Mutating a helical minibinder against a Pseudomonas CheW-like protein

A loop proline stood out on the target, a CheW-like domain-containing protein from Pseudomonas, because every helix of the 71-residue starting minibinder touched it. The rest of the site was a largely hydrophobic surface bordered by polar and charged loop residues.

Target sequence: MSPSLTAFELLLQIDRRCRSLAADLPSQPTHRHAWSGIGFRLGERWYVAPMEEVSEVLHEPRHTHLPGVKPWVRGVANLRGRLLPLMDLCGFFGHELSTVRKQRRVLVVDHGEVFAGLLVDEVLGLQHFTQDNLEPMQAGDRDYPEAAFVKGRFRGERQWQVFSPFALTQSEGFMDVAI

Starting binder: MIPELVEAVRKILEILEKSDDEEARRQGRELREIFDEAEADGEDEDSIRFFIKILFKILINLYFKRNSHHH

Predicted complex (target, then binder):
Amino acid sequence: MSPSLTAFELLLQIDRRCRSLAADLPSQPTHRHAWSGIGFRLGERWYVAPMEEVSEVLHEPRHTHLPGVKPWVRGVANLRGRLLPLMDLCGFFGHELSTVRKQRRVLVVDHGEVFAGLLVDEVLGLQHFTQDNLEPMQAGDRDYPEAAFVKGRFRGERQWQVFSPFALTQSEGFMDVAI
Amino acid sequence: MIPELVEAVRKILEILEKSDDEEARRQGRELREIFDEAEADGEDEDSIRFFIKILFKILINLYFKRNSHHH
């Protein structure tokens, strides 16, 4: 290589390498232990949904009631041309939704053939954990109906149960909407 | 194809709007209004498909429940 080309050619090689590394490494070396999700509350228990399982978080929208449905089927909303069925996740699991309407949020699941909103008592925002700290559920930790969709838990200031919206929305009970 | 899905929804809504139950008729009319709004807003095929699944389950159960109570 000619010495007169080193500076320019080196900058080009660095630039290509940075772009290649950025494209090929979505923070994998620093990310491999990271786990992130959306924190939410159902009653007196705190959950975290994997980030990839929630497409967006909404304030509770206005909705139109559906005839002949179970009480936990709240209705349907028009989300800019998309008809979003709205499901009360508290009621689905057999307890009452919080009366504090300002805290209620909707977790939108947009996956496969499912497009639905899950109404929860409260959203506590983005939660960050170390994936190595994910603990499996114990037998004594499964004495509530939500546990059927819990994949594990993280310990901390409070216990966060990892809840799978995908597992819920693919379950037969979720589609059992009619009275 | 969206036109076929829209027709399916409209047929289901017509059935609800002719129900013997006054509350079901009223809710059917309200559902037609929100469906017409969504159509005007540029409806999405996947959301319509899922909505149809919900509506079919409602219709089937209303029919079976009515037949069970008449026996």

All structures and binding outcomes were computed, and none was tested by experiment. Each design was made from the parent sequence, meaning the best design up to that point.

Design 1. Bearing the S47Q mutation, the binder was predicted to bind far less strongly than the parent sequence. In helix 3, the serine had rested against target R82 and F115 and hydrogen-bonded to the backbone of target L83. The mutant could not be placed reliably, perhaps because glutamine was too long for so close an approach to the backbone.

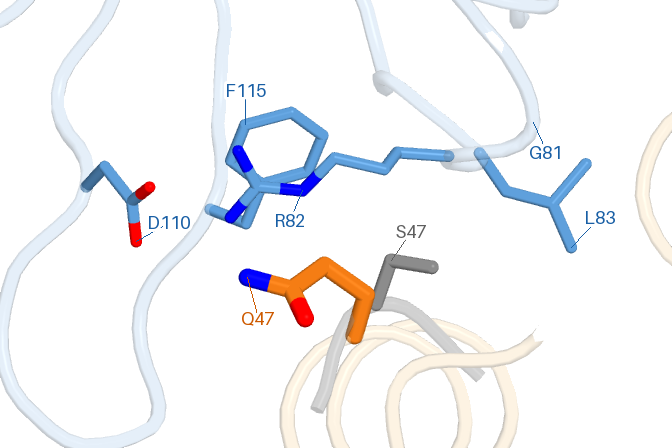
S47Q near target R82, L83 and F115, with the old side chain gray, the new one orange and the target residues blue. Throughout, dashed lines are the polar contacts of just the one model drawn; the text goes by what most predictions agree on, which may be fewer bonds.

Design 2. Predicted binding after A38K deteriorated sharply. The helix 2 alanine had lain against target G81 and L83, and with lysine no dependable complex emerged. A spot that suited a methyl group probably had little room for a long, charged side chain.

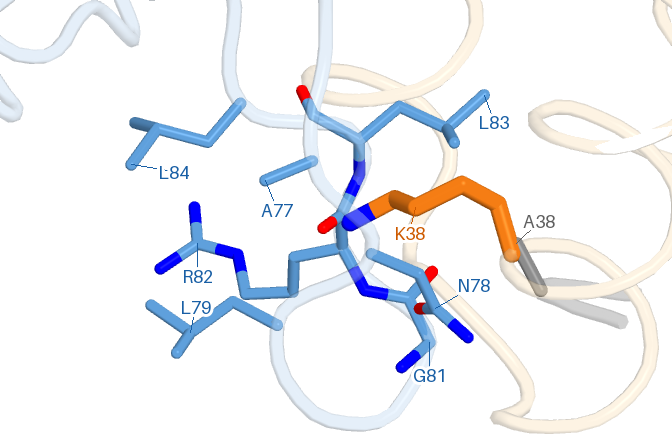
A38K laid onto the earlier design's pose, beside target N78, G81, R82 and L83.

Design 3. Per the model, F51I probably impaired recognition of the target severely. The phenylalanine had reached from helix 3 to target V76 and L83, whereas the mutant's position was uncertain. Isoleucine is also hydrophobic, but its shorter, branched side chain presumably could not cover these strand residues as the ring had.

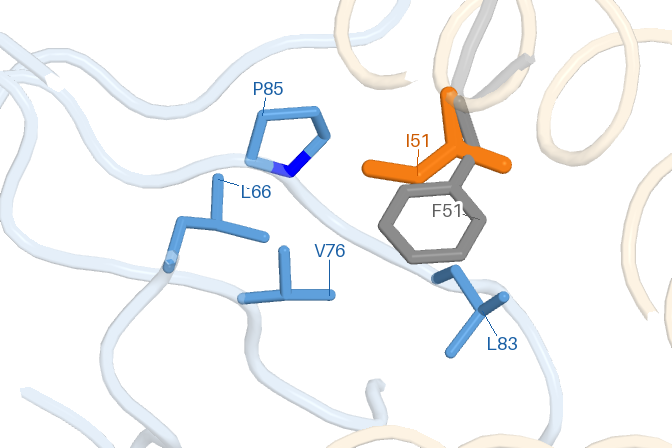
F51I among target L66, V76, L83 and P85.

Design 4. Carrying D44R and F50W, the modelled complex appeared far less stable than that of the parent sequence. In a binder loop, D44 had formed a salt bridge with target R82, while the like-charged arginine made no lasting contact. In helix 3, tryptophan kept target P85, V114 and M175 but traded F115 for F174, and binder I54 shifted from target V177 to P85. Either mutation, or both, could have caused the loss.

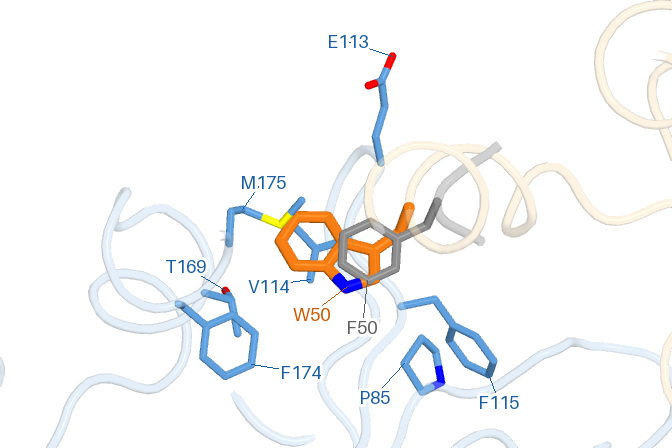
F50W with target P85, V114, F115, F174 and M175.

Design 5. Computed binding under A24V was greatly improved. The helix 2 alanine had only grazed target P67, but valine settled against it, and binder I34 gained a contact with target L83. The added methyl groups likely filled a gap beside the nonpolar proline ring. A24V entered the parent sequence.

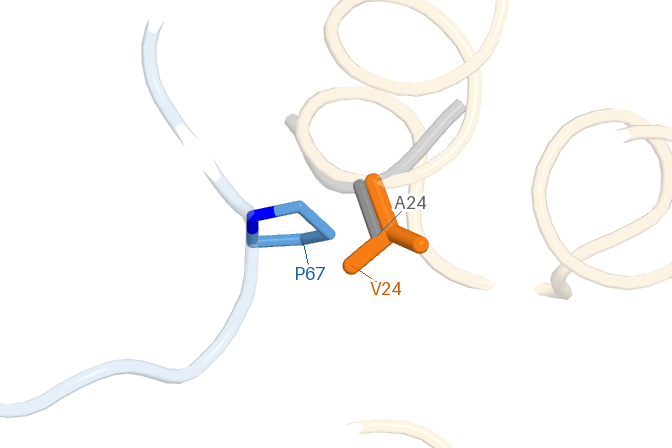
A24V beside target P67.

Design 6. The L31V variant was expected to bind more tightly than the parent sequence, and it was carried forward. Leucine in helix 2 had touched target T64 and L66, and valine kept only L66. Binder F51 now reached target L66 too, and binder S47 recovered its hydrogen bond to target L83, although binder I34 left that residue. The smaller side chain may have let its neighbours seat better.

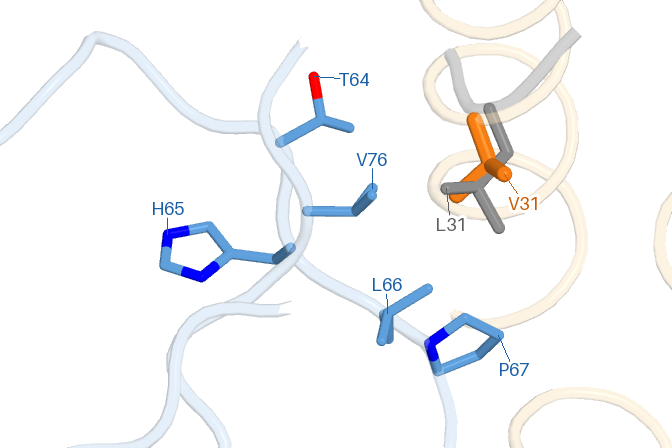
L31V near target T64, L66, P67 and V76.

Design 7. Bearing K65R, the binder was predicted to bind with about unchanged strength, so lysine stayed. Both residues hydrogen-bonded from helix 3 to the backbone of I179, the target's last residue. Arginine also leaned on I179, but it seemed to add little to what lysine already supplied.

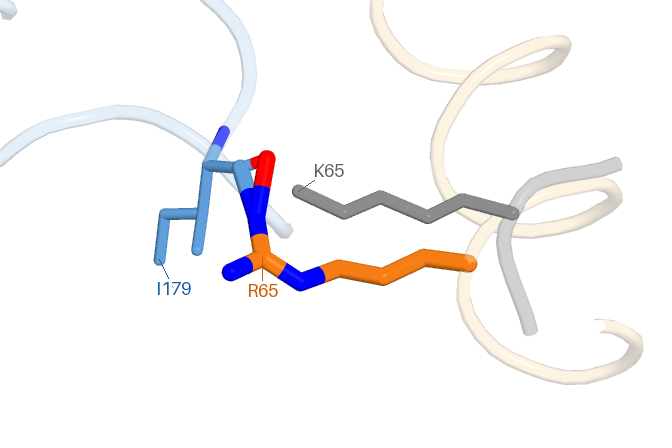
K65R beside target I179.

Design 8. Modelled binding after D41Q remained comparable, and the mutation was not kept. Like aspartate, glutamine hydrogen-bonded from helix 2 to target N78, and it also touched target G81 and bonded to its backbone. Binder I34 and F50 picked up target L83 and A116, respectively, but binder S47 lost its bond to target L83. The gains and the loss may have cancelled.

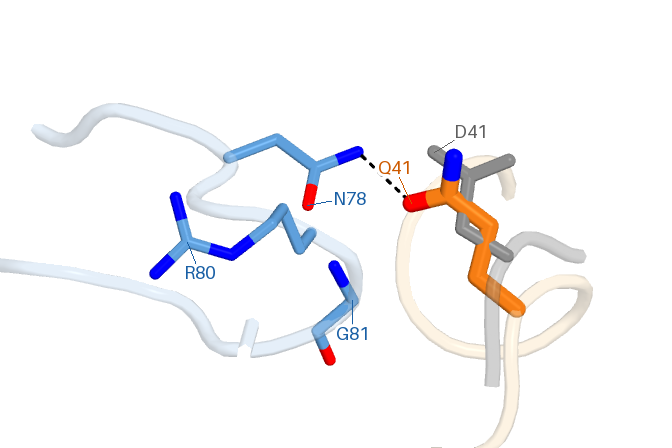
D41Q with target N78, R80 and G81.

Design 9. Per the model, Q27Y probably impaired recognition of the target. The helix 2 glutamine had rested on target P67, and tyrosine spread across H65, L66 and P67 of the same loop. The wider contact did not explain the decline.

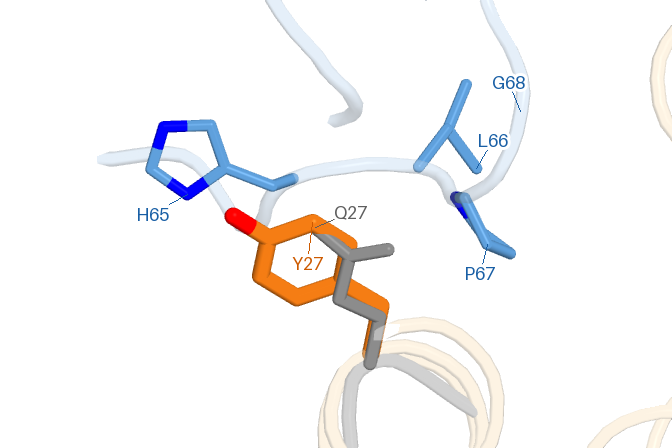
Q27Y along target H65, L66, P67 and G68.

Design 10. Carrying F51W, the computed complex appeared much less stable than that of the parent sequence. Phenylalanine had by now been nestled among target L66, V76 and L83, and tryptophan gave no trustworthy arrangement. Since both a smaller and a larger hydrophobic residue had fared badly, this patch seemed to select for shape.

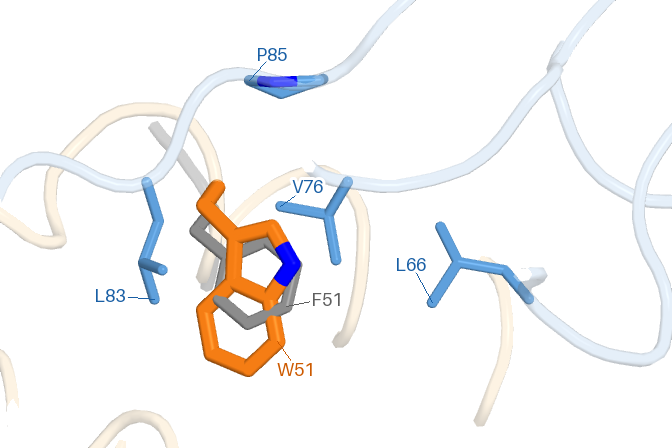
F51W among target L66, V76, L83 and P85.

Design 11. Predicted binding under L16R and V31I was badly impaired. L16 in helix 1 had touched target P67, V31 had touched target L66, and the double mutant could not be positioned with confidence. A charge beside the proline or extra bulk at binder position 31 might have been responsible, but the effects were not separated.

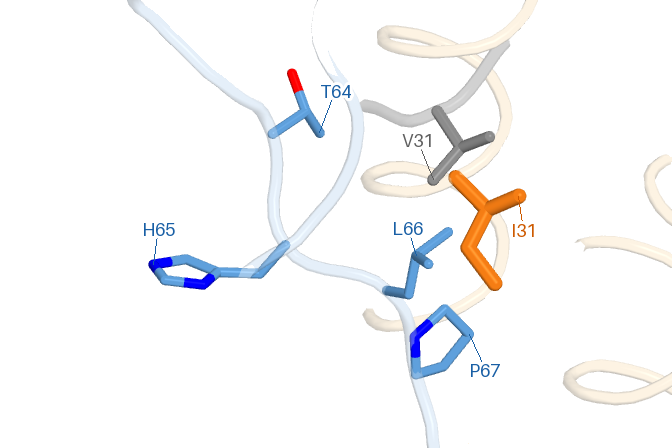
V31I laid onto the earlier design's pose, near target T64, H65, L66 and P67.

Design 12. The F51M variant was expected to bind far less tightly than the parent sequence. Methionine still met target L66, V76 and L83, yet binder S47 lost its hydrogen bond to target L83, and binder I54 came away from target M175 and V177. Taken with isoleucine and tryptophan, this suggested that a rigid ring of phenylalanine's size helped to seat helix 3.

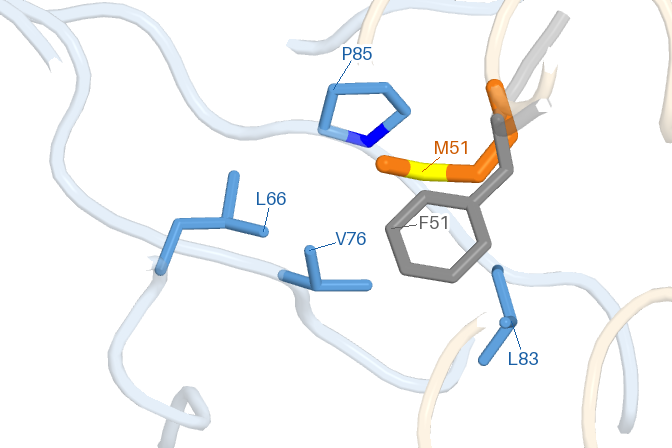
F51M among target L66, V76, L83 and P85.

Design 13. Bearing Q27L, the binder was predicted to bind much less strongly. Glutamine had lain against target P67, and leucine left no reliable complex to inspect. Both replacements tried here were more hydrophobic than glutamine, so its polar amide may have mattered, although the contacts did not show how.

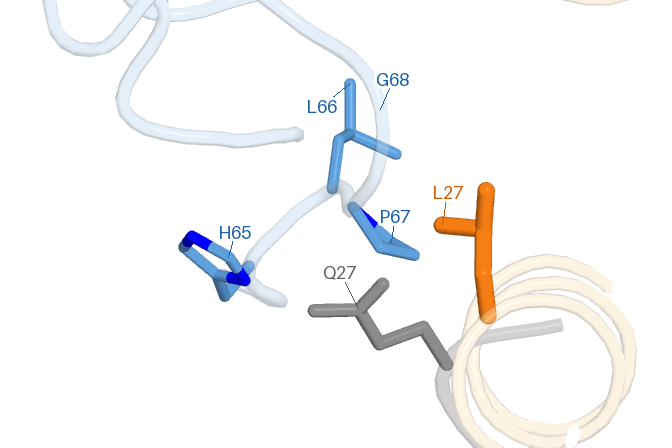
Q27L along target H65, L66, P67 and G68.

Design 14. Computed binding after D41Q and E43V improved, and both joined the parent sequence. Q41 kept the hydrogen bond to target N78, rested on target R80 and bonded to the backbone of target G81. In the binder loop, E43 had made no steady contact, and valine only brushed target G81 and L83. Binder D44 lost its salt bridge to target R82. Because D41Q alone had been neutral, E43V appeared to make the difference, alone or together with Q41, perhaps by removing a charge near target L83.

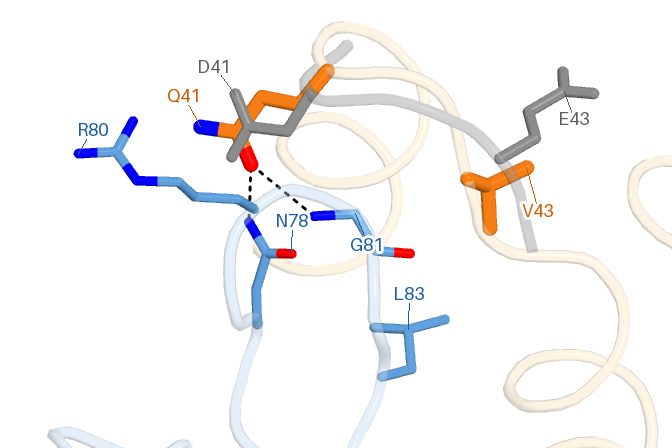
D41Q and E43V with target N78, R80, G81 and L83.

Design 15. Per the model, F50Y probably left recognition of the target intact, and phenylalanine was retained. Tyrosine covered the same target residues, P85, V114, F115 and M175, while binder I54 lost touch with target M175. The shared ring apparently did the work, with no benefit from the hydroxyl.

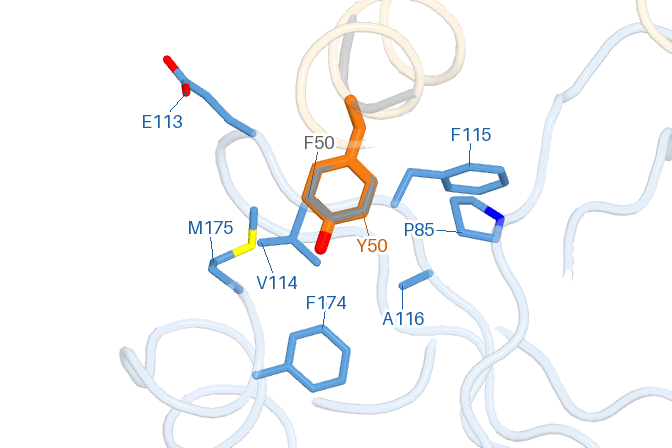
F50Y with target P85, V114, F115 and M175.

Design 16. Carrying D44A, the modelled complex appeared as stable as that of the parent sequence, which stayed in place. Alanine preserved the loop's backbone-to-backbone hydrogen bond with target G81 and its contact with target R82, and binder V43 settled onto target L83. With the salt bridge already gone, the carboxylate seemed dispensable.

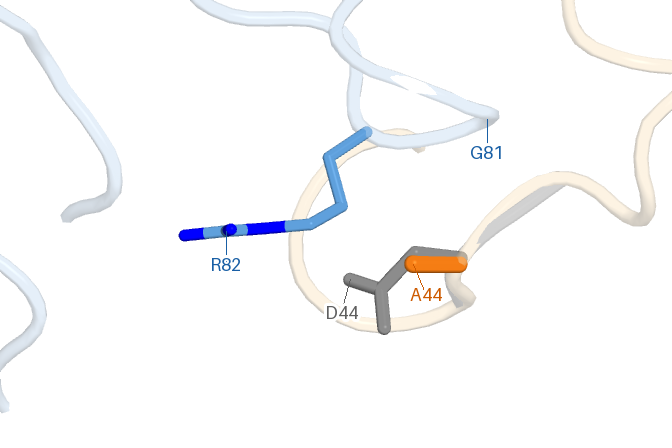
D44A beside target G81 and R82.

Design 14 was the best overall. It carried A24V, L31V, D41Q and E43V, had a confidently modelled interface, and was predicted to bind far better than the starting binder.

Final binder: MIPELVEAVRKILEILEKSDDEEVRRQGREVREIFDEAEAQGVDEDSIRFFIKILFKILINLYFKRNSHHH

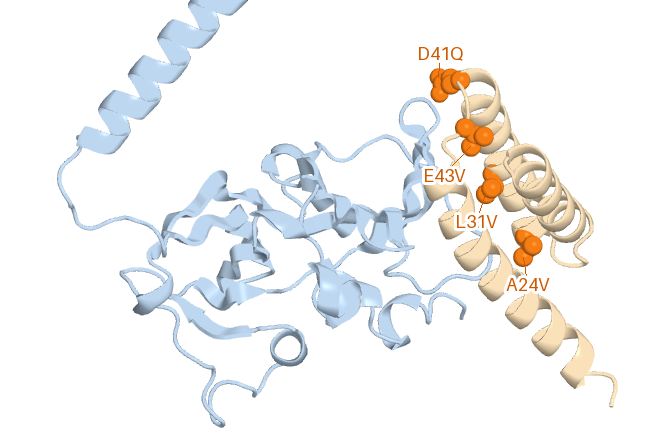
The whole final complex, with the target pale blue, the binder pale orange and the side chains that differ from the start as orange spheres.

The predictions favored a hydrophobic centre with phenylalanine at binder position 51, against target L66, V76 and L83, and phenylalanine or tyrosine at position 50, against target P85, V114, F115 and M175. Around target P67, they preferred valine at binder positions 24 and 31 and glutamine at 27, with binder L16 alongside. Near target G81 to L83, they favored the small binder residues A38 and S47, together with Q41 paired with V43, a setting in which position 44 needed no charge. The changes to avoid were long side chains at binder positions 38 and 47, more hydrophobic ones at 27, and replacements for F51, even hydrophobic ones.